# Tuning an antibody against a Clp N-terminal domain protein

The target is a Clp protease N-terminal domain-containing protein from Nocardiopsaceae, possibly a single domain of it: MAPEMVHEDELLPLTPRCASIIRAAERISRSNGSEFIGAEHLFIAILKDEYSIPSQVSRRENGEGGTERLIAALLEFIGTDEYRGIVDESLLRGLENDSE

The starting binder is an antibody Fv: VH: QVQLVQSGAEVKKPGSSVKVSCKASGYTFNNLNINWVRQAPGQGLEWIGQIIPIFNAANYNAKFQGRVTITVDKSTTTAYMELSSLRSEDTAVYFCAGSDPHSDGFGFPYWGQGTTVTVSS VL: DIQMTQSPSSLSASVGDRVTITCKASQDILDDLAWYQQKPGKAPKFLIYYGDELAWGVPDRFSGSGSGTDFTLTISSLQPEDFATYFCQQTLLLPRTFGQGTKLEIK

Predicted complex (target, then binder):
């Protein structure tokens, strides 16, 4: 189970499926060499999960092999230096905003 | 616990069709993806496709698209794989295999006993 | 499709030996790899998932390692019941694909 990342007293409980998806996203993030679970890792985890509603909608809308191409494209992009640069800049801006 | 029991061996002529059944017991059928995998004599394993019973949704290996249909009957907790336009190279043992994508990394922990399909003149 | 290549194709070993089988993926598959054992005339038996997690009831002498493209199955002390064919499977994308197998024979 992934740790809570926001105010716990304001969040609804997670379903077992959602908790499983977050845990899968953590595995993807670690394999990607990341220290954080980003929206990109969650989205890949959701698309890989055949029981998720978004993956089923994607299979219906994107046709034969379309969901797999989307997963592959996302995995390819998060493996690039361009992606790492975006993440590093976003982290630096977050640290600047938190400094008083 | 989960058991998958398949229909018996089939001998078929080229050009015909075969329909193999896979009955699941001991598990909530809607929580189990049913996959079909074949193994030609002395060869490796080849994934044919799957069905996700809760959505009645099938996904196929493109190699078999147009020749294979995978279905499910929820009332009997039975999945079916029908392969048409049979050729001699379709001779294989056909397995059904169950997976639970939330607990086993999308691997196949449950397997049927296999159904031998022989295609010969 | 993601190709999975196993080595060696066959291997002879004695009871008590340490055995290593490798599996290479044609692209990065993260840790999405499973291992199976198959005896003649039987269905495959699920051994390992996520590259290194032992399936229920699998003896501790089996272990998995690796991530990305290179994965290894190790049997630390070979037992008589371990002589079988072993398959890897990538679990990242559809279609699911398997390695061609490694036959482990008694010396």
């Amino acid at each position: 189970m992934a740790p809570e990342m926001v105010h716990e007293d304001e969040l609804l409980p997670l379903t077992p499926r959602c908790a499983s998806i977050i845990r899968a996203a953590e595995r993807i993030s670690r394999s990607n060499g990341s220290e954080f679970i980003g929206a990109e890792h969650l989205f890949i985890a959701i698309l890989k999960d055949e029981y998720s509603i978004p993956s089923q909608v994607s299979r219906r809308e994107n046709g034969e092999g379309g969901t797999e191409r989307l997963i592959a494209a996302l995995l390819e992009f998060i493996g690039t230096d361009e992606y790492r640069g975006i993440v590093d800049e976003s982290l630096l801006r977050g640290l600047e905003n938190d400094s008083e | 616990q989960v058991q998958l029991v398949q229909s018996g061996a089939e001998v078929k002529k080229p050009g015909s069709s075969v329909k193999v059944s896979c009955k699941a017991s001991g598990y909530t059928f809607n929580n189990l993806n049913i996959n079909w995998v074949r193994q030609a004599p002395g060869q490796g394993l080849e994934w044919i496709g799957q069905i996700i019973p809760i959505f009645n949704a099938a996904n196929y290996n493109a190699k078999f698209q147009g020749r294979v249909t995978i279905t499910v009957d929820k009332s009997t907790t039975t999945a079916y794989m029908e392969l048409s336009s049979l050729r001699s190279e379709d001779t294989a043992v056909y397995f059904c295999a169950g997976s639970d994508p939330h607990s086993d990394g999308f691997g196949f922990p449950y397997w049927g006993q296999g159904t031998t399909v022989t295609v010969s003149s | 499709d993601i190709q999975m290549t196993q080595s060696p194709s066959s291997l002879s070993a004695s009871v008590g030996d340490r055995v290593t089988i490798t599996c290479k993926a044609s692209q990065d598959i993260l840790d999405d790899l499973a291992w199976y054992q198959q005896k003649p005339g039987k269905a495959p038996k699920f051994l390992i998932y996520y590259g290194d997690e032992l399936a229920w009831g699998v003896p501790d002498r089996f272990s998995g390692s690796g991530s990305g493209t290179d994965f290894t199955l190790t049997i630390s002390s070979l037992q008589p019941e371990d002589f079988a064919t072993y398959f890897c499977q990538q679990t990242l994308l559809l279609p699911r694909t398997f390695g061609q197998g490694t036959k482990l024979e008694i010396k």

The site centres on a target loop containing Asp49, Glu50 and Tyr51. Nearby helices supply charged residues (Arg17, Arg27, Lys48, Glu68) and hydrophobic ones (Ile28, Ile71, Leu75). Antibody residues carry H: or L: for the heavy or light chain, while unprefixed residues belong to the target. Numbering is sequential along each chain.

All structures and binding effects here are computed predictions, not experimental measurements.

## 1. H:N31V, H:F55Y and L:D31R

The backbone of H:Asn31 hydrogen-bonds to Tyr51, H:Phe55 rests against Tyr51, Ile53 and Gln56, and L:Asp31 forms a salt bridge with Arg27. Swapping all three gives a poorer predicted binder than the starting design.

No reliable binding mode emerges. Charge reversal is a plausible culprit, since L:D31R puts an arginine where it would face another.

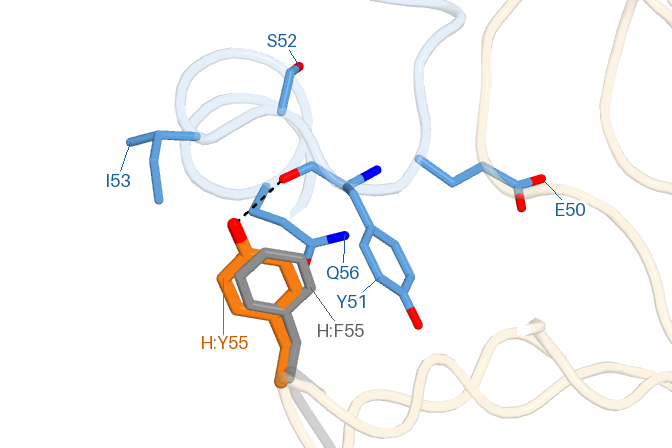
H:F55Y near target Tyr51, Ile53 and Gln56, with the old side chain gray, the new one orange and target residues blue. Here and below, any dashes link polar atoms that lie close in one sampled model; the description keeps to bonds found in a majority of the models.

## 2. H:N30V, H:N31S and L:Y50H

Both heavy-chain asparagines hydrogen-bond to Tyr51 through their backbones, and L:Tyr50 lies against Arg27. The swaps leave predicted binding about the same, so the starting design remains the current lead.

H:Ser31 keeps its backbone bond, but H:Val30 only grazes Tyr51. L:His50 stays against Arg27 and adds a hydrogen bond to it, perhaps offsetting that loss.

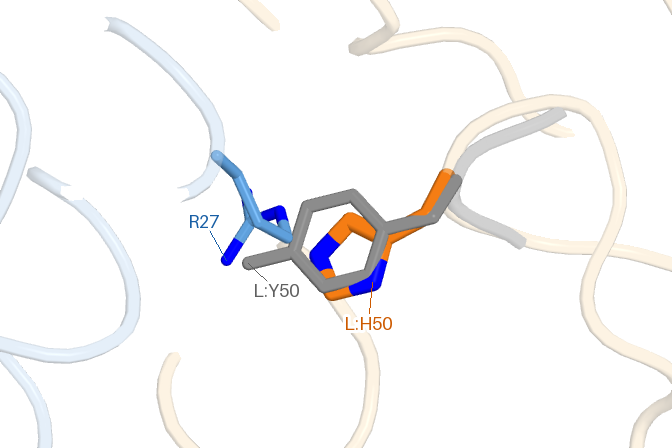
L:Y50H beside target Arg27.

## 3. H:N33L, H:I52D and L:L93I

H:Asn33 hydrogen-bonds to Glu50 and Tyr51, H:Ile52 sits against the same pair, and L:Leu93 touches Glu68 and Ile71. This candidate is expected to reduce affinity.

Its position on the target is uncertain. H:I52D probably hurts by trading a hydrophobic contact for a negative charge near Glu50, though the bulk of H:Leu33 could also matter.

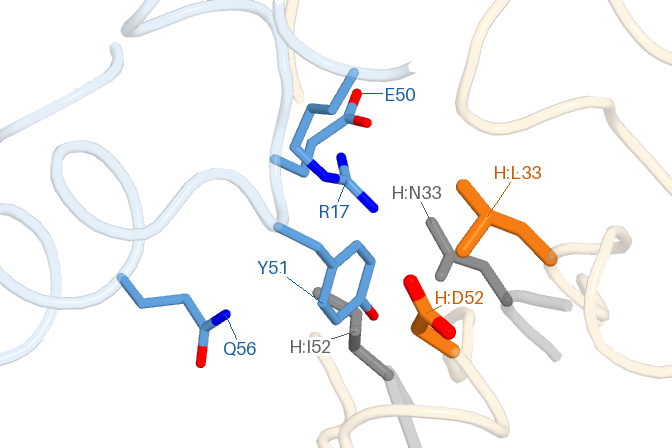
H:I52D and H:N33L around target Glu50 and Tyr51.

## 4. H:F55Q, H:N59D and L:L30K

H:Phe55 covers Tyr51, Ile53 and Gln56, H:Asn59 just reaches Arg59, and L:Leu30 nestles among Ile28, Ser31 and Leu75. The calculation strongly disfavors these swaps.

With no trustworthy pose, the cause is a matter of inference. Two hydrophobic contacts turn polar at once, and L:Lys30 would bring a charge to a greasy patch.

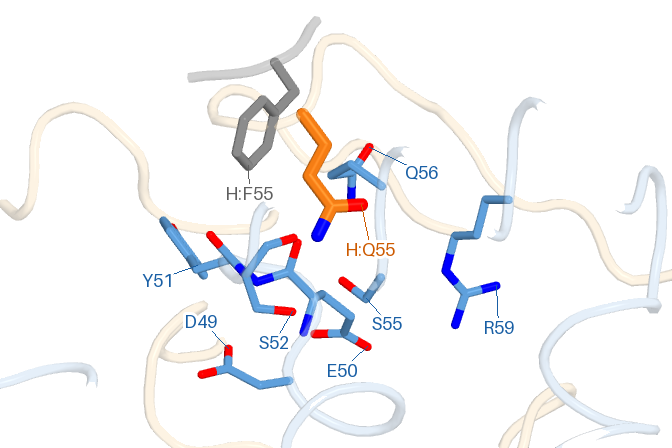
H:F55Q laid onto the earlier design's pose, near target Tyr51 and Gln56.

## 5. H:F55M, H:P101R and L:L92Y

H:Phe55 and H:Pro101 both touch Tyr51, while L:Leu92 contacts Lys48 and Leu75. Together, the replacements are predicted to weaken binding sharply.

The model cannot settle on a complex. Arginine and tyrosine are larger than the residues they replace, so crowding is one possibility.

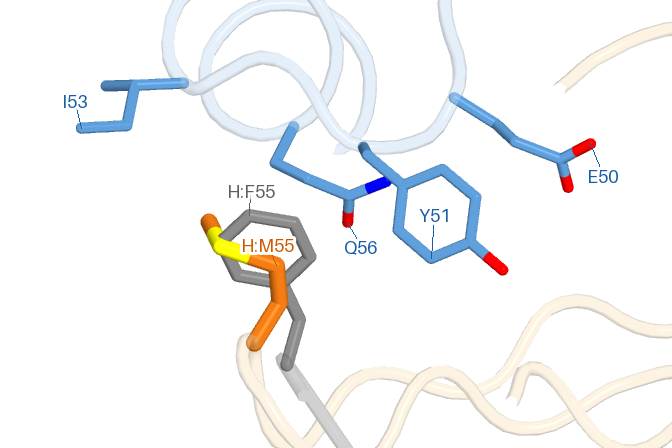
H:F55M near target Tyr51, Ile53 and Gln56.

## 6. H:N33T, H:F55V and L:L30V

These swaps alter H:Asn33's hydrogen-bonding site at Glu50 and Tyr51, H:Phe55 beside Tyr51, and L:Leu30 on the Ile28 patch. Expected affinity hardly changes, and the candidate is set aside.

H:Thr33 still bonds to Tyr51 but lets go of Glu50. H:Val55 reaches only Gln56, while L:Val30 keeps Ile28 and Leu75. Neighbouring contacts shift too, with L:Leu94 moving from Glu68 to Arg59. Smaller, uncharged side chains seem tolerable at these positions.

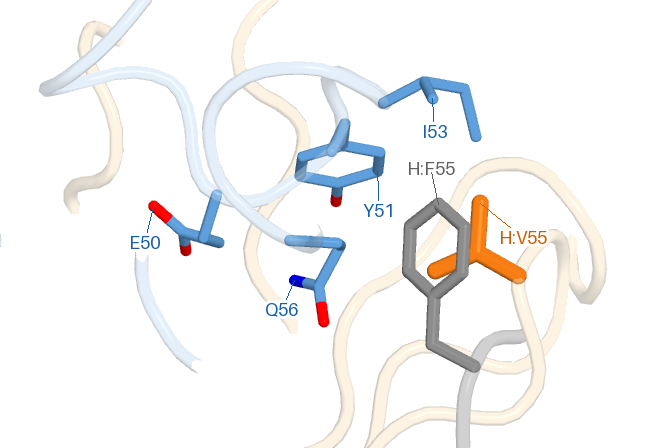
H:F55V with target Tyr51, Ile53 and Gln56.

## 7. L:L30Q, L:L92D and L:L94N

Three light-chain leucines change: L:Leu30 at Ile28, Ser31 and Leu75, L:Leu92 at Lys48 and Leu75, and L:Leu94 at Glu68. The result is a much poorer predicted binder.

No dependable pose is found. Making all three polar probably strips away much of the light chain's hydrophobic grip, and any attraction between L:Asp92 and Lys48 appears insufficient to compensate.

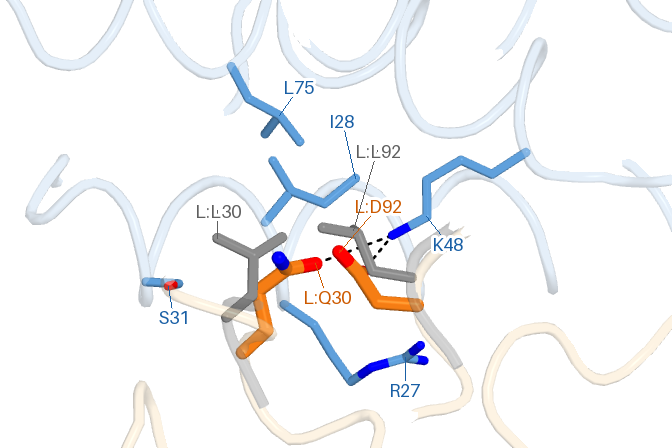
L:L30Q and L:L92D near target Ile28, Lys48 and Leu75.

## 8. H:N31S, L:L30F and L:E53D

H:Asn31 makes its backbone bond to Tyr51, L:Leu30 contacts Ile28, Ser31 and Leu75, and L:Glu53 brushes Arg27. The calculation disfavors this combination.

L:Asp53 gains a salt bridge to Arg27, but H:Ser31 loses the bond it kept in candidate 2. L:Phe30 leaves Ile28 and lies against Ser31, Asn32, Leu75 and Ile78. The ring may be too large for the leucine's spot, although it touches more residues.

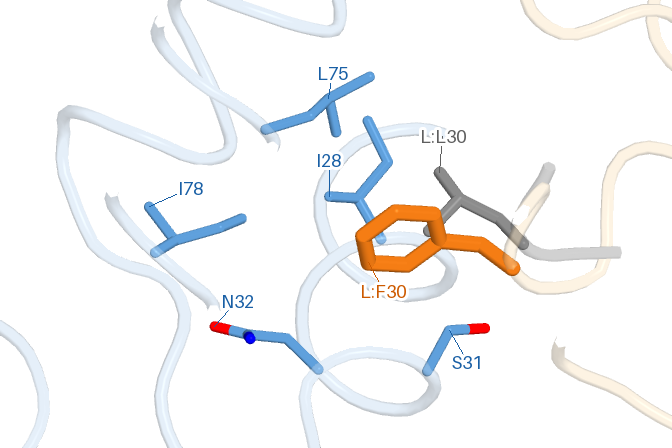
L:L30F among target Ile28, Ser31, Asn32, Leu75 and Ile78.

## 9. H:H102K, L:L92D and L:L93I

H:His102 leans on Arg17 and hydrogen-bonds to it. L:Leu92 meets Lys48 and Leu75, and L:Leu93 meets Glu68 and Ile71. These swaps are expected to reduce affinity greatly.

The binding mode is unresolved. H:Lys102 could repel Arg17, and L:L92D again removes a hydrophobic contact. That swap is shared with candidate 7, making it a suspect, though it is never tested alone.

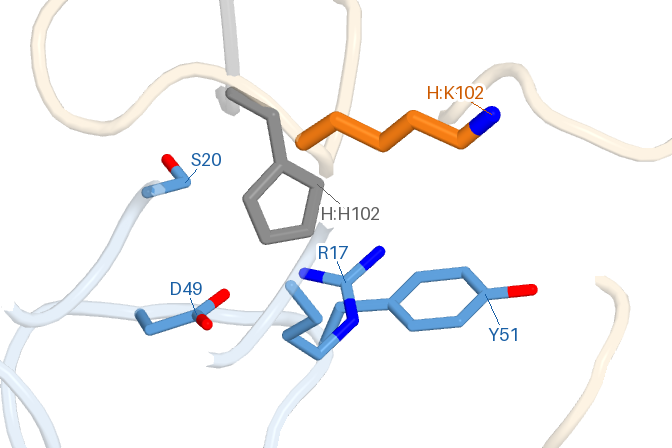
H:H102K near target Arg17, Ser20, Asp49 and Tyr51.

## 10. H:N30Y, H:F106W and L:R96L

H:Asn30 has a backbone bond to Tyr51, H:Phe106 lies against Lys48 and Asp49, and L:Arg96 forms a salt bridge with Glu50. The candidate is predicted to weaken binding severely.

The model finds no convincing placement. Leucine cannot supply Glu50 with a countercharge, which is a likely cost, and the two larger aromatics may add strain.

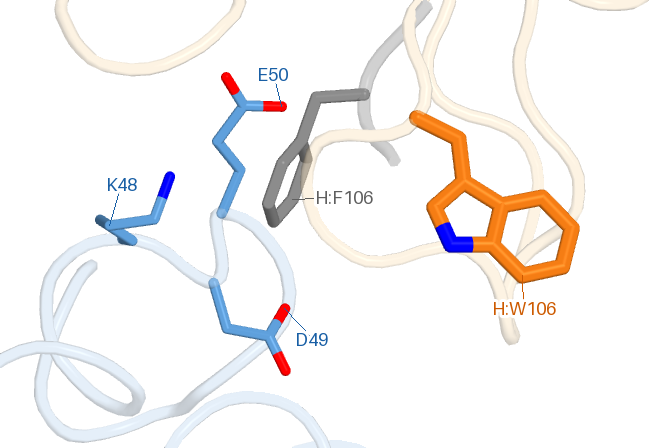
H:F106W beside target Lys48, Asp49 and Glu50.

## 11. H:N33A, H:F55Y and H:F106K

H:Asn33 bonds to Glu50 and Tyr51, H:Phe55 touches Tyr51, Ile53 and Gln56, and H:Phe106 touches Lys48 and Asp49. This is a better predicted binder, and all three swaps carry forward into the current lead.

H:Tyr55 keeps the ring's contacts and adds a hydrogen bond to the backbone of Tyr51. H:Ala33 retains its backbone bond and contact with Tyr51, while H:Lys106 has no lasting target contact. The added bond is an appealing explanation, but H:F55Y also appeared in candidate 1, so its companions evidently matter.

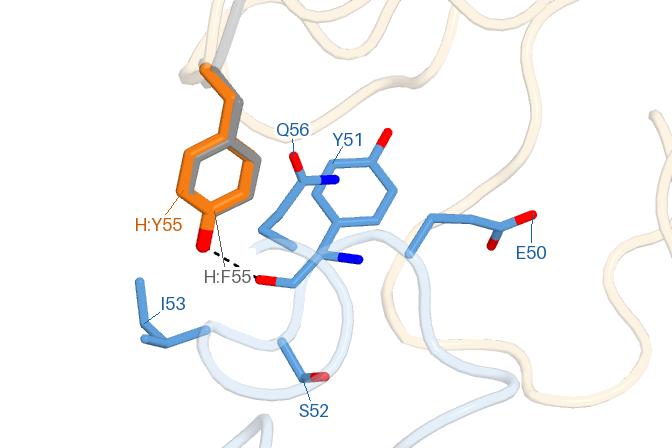
H:F55Y with target Glu50, Tyr51, Ser52, Ile53 and Gln56.

## 12. H:Q50Y, L:D32Y and L:Y50W

In the current lead, H:Gln50 skims Glu50, L:Asp32 forms a salt bridge with Lys48, and L:Tyr50 rests on Arg27. The calculation shows no real preference, so these swaps are dropped.

H:Tyr50 settles against Glu50, and L:Trp50 stays on Arg27. L:Tyr32 hydrogen-bonds to Arg27 and also touches Ile28 and Lys48. The added contacts may simply balance the lost salt bridge and L:Leu30's lost contact with Leu75.

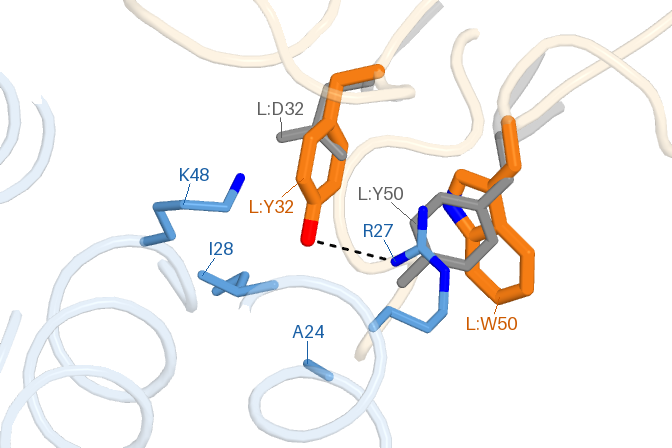
L:D32Y and L:Y50W near target Arg27, Ile28 and Lys48.

## 13. L:L93K, L:L94Y and L:R96Y

All three positions lie in CDR-L3, where L:Leu93 contacts Glu68 and Ile71, L:Leu94 contacts Glu68, and L:Arg96 pairs with Glu50. The candidate is heavily disfavored by the calculation.

Its pose is unreliable. As in candidate 10, a large predicted loss accompanies removal of L:Arg96, which suggests that the Glu50 salt bridge matters. Replacing both leucines may contribute as well.

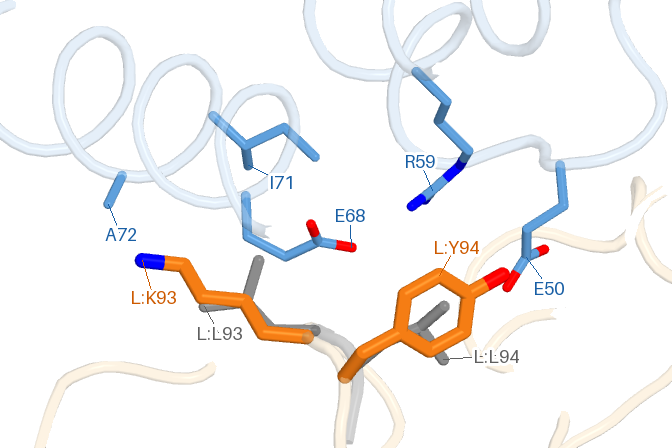
L:L94Y and L:L93K laid onto the earlier design's pose, near target Arg59, Glu68 and Ile71.

## 14. H:S99A, H:P101T and L:L30I

H:Ser99 lightly brushes Tyr51, H:Pro101 sits against it, and L:Leu30 touches Ile28, Ser31 and Leu75. The swaps are expected to enhance affinity, and all three join the current lead.

H:Ala99 remains marginal. H:Thr101 keeps the Tyr51 contact and gains a backbone hydrogen bond to Arg17, while L:Ile30 trades Ser31 for Lys48. H:Asp104 now reaches Lys48 and Asp49, despite sharing the latter's charge. H:Ala33 loses its backbone bond, and L:Leu92 leaves Leu75. Removing proline may let CDR-H3 settle more favorably, but no swap is isolated.

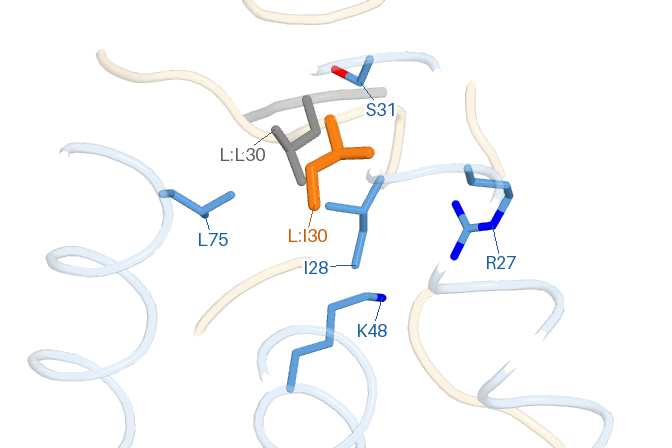
L:L30I among target Ile28, Ser31, Lys48 and Leu75.

## 15. H:D104E, L:Y50K and L:L93R

H:Asp104 forms a salt bridge with Lys48 and lies close to Asp49, Glu50 and Tyr51. L:Tyr50 rests on Arg27, and L:Leu93 touches Glu68 and Ile71. This set is predicted to weaken binding and is not kept.

H:Glu104 moves to Ser20 and a salt bridge with Arg23, and H:Lys106 pairs with Asp49. However, L:Lys50 puts positive charge beside Arg27, L:Arg93 loses Ile71, and L:Ile30 and L:Leu92 both release Lys48. The repulsion and lost contacts probably outweigh the new pairings.

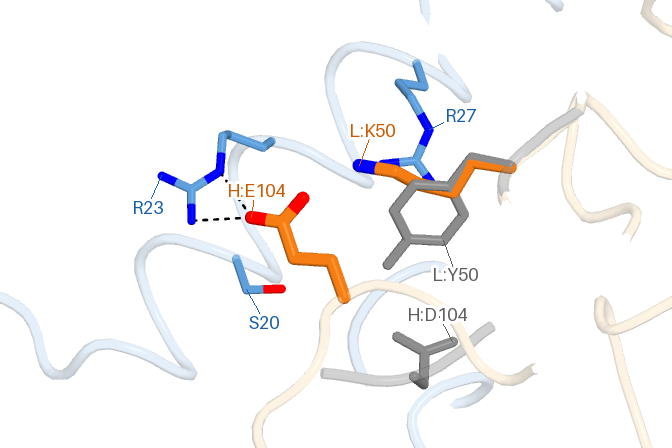
H:D104E and L:Y50K near target Ser20, Arg23 and Arg27, with the old binder laid onto the new pose.

## The resulting design

Candidate 14 is the best overall, carrying H:N33A, H:F55Y, H:S99A, H:P101T, H:F106K and L:L30I. It is a far better predicted binder than the start, although confidence in its modelled interface is only moderate.

Its sequence is: VH: QVQLVQSGAEVKKPGSSVKVSCKASGYTFNNLAINWVRQAPGQGLEWIGQIIPIYNAANYNAKFQGRVTITVDKSTTTAYMELSSLRSEDTAVYFCAGADTHSDGKGFPYWGQGTTVTVSS VL: DIQMTQSPSSLSASVGDRVTITCKASQDIIDDLAWYQQKPGKAPKFLIYYGDELAWGVPDRFSGSGSGTDFTLTISSLQPEDFATYFCQQTLLLPRTFGQGTKLEIK

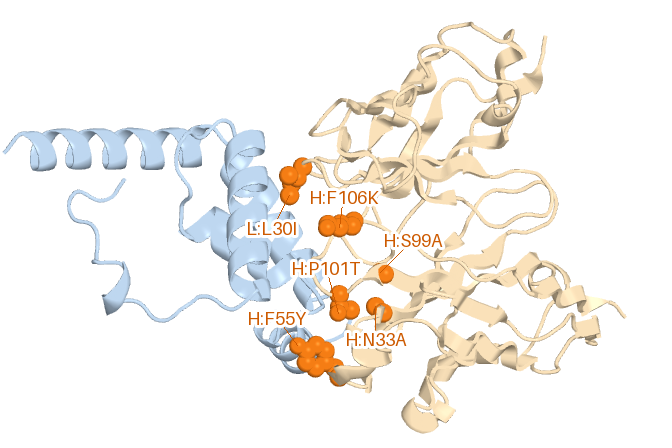
The final complex, with the target pale blue, the binder pale orange and side chains that differ from the start as orange spheres.

## What this target wants

Because swaps came in groups, the preferences at individual positions are inferences. Around Tyr51, the predictions favor a small residue at H:33, hydrophobic H:Ile52, and H:Tyr55, which offers both a ring and a hydrogen bond. H:Thr101 links Tyr51 with Arg17.

On the light chain, they favor a medium-sized aliphatic residue at L:30 against Ile28 and Leu75, with leucines retained at L:92 and L:93. Arg27 accommodates a ring at L:50, whether tyrosine, histidine or tryptophan.

The favored design also matches charges: L:Arg96 with Glu50, L:Asp31 and L:Asp32 with Arg27, and L:Asp32 and H:Asp104 with Lys48. The predictions argue against removing L:Arg96, placing positive charge near Arg27 or Arg17, putting an acid at H:52, and introducing polar or bulky side chains at L:30 and L:92.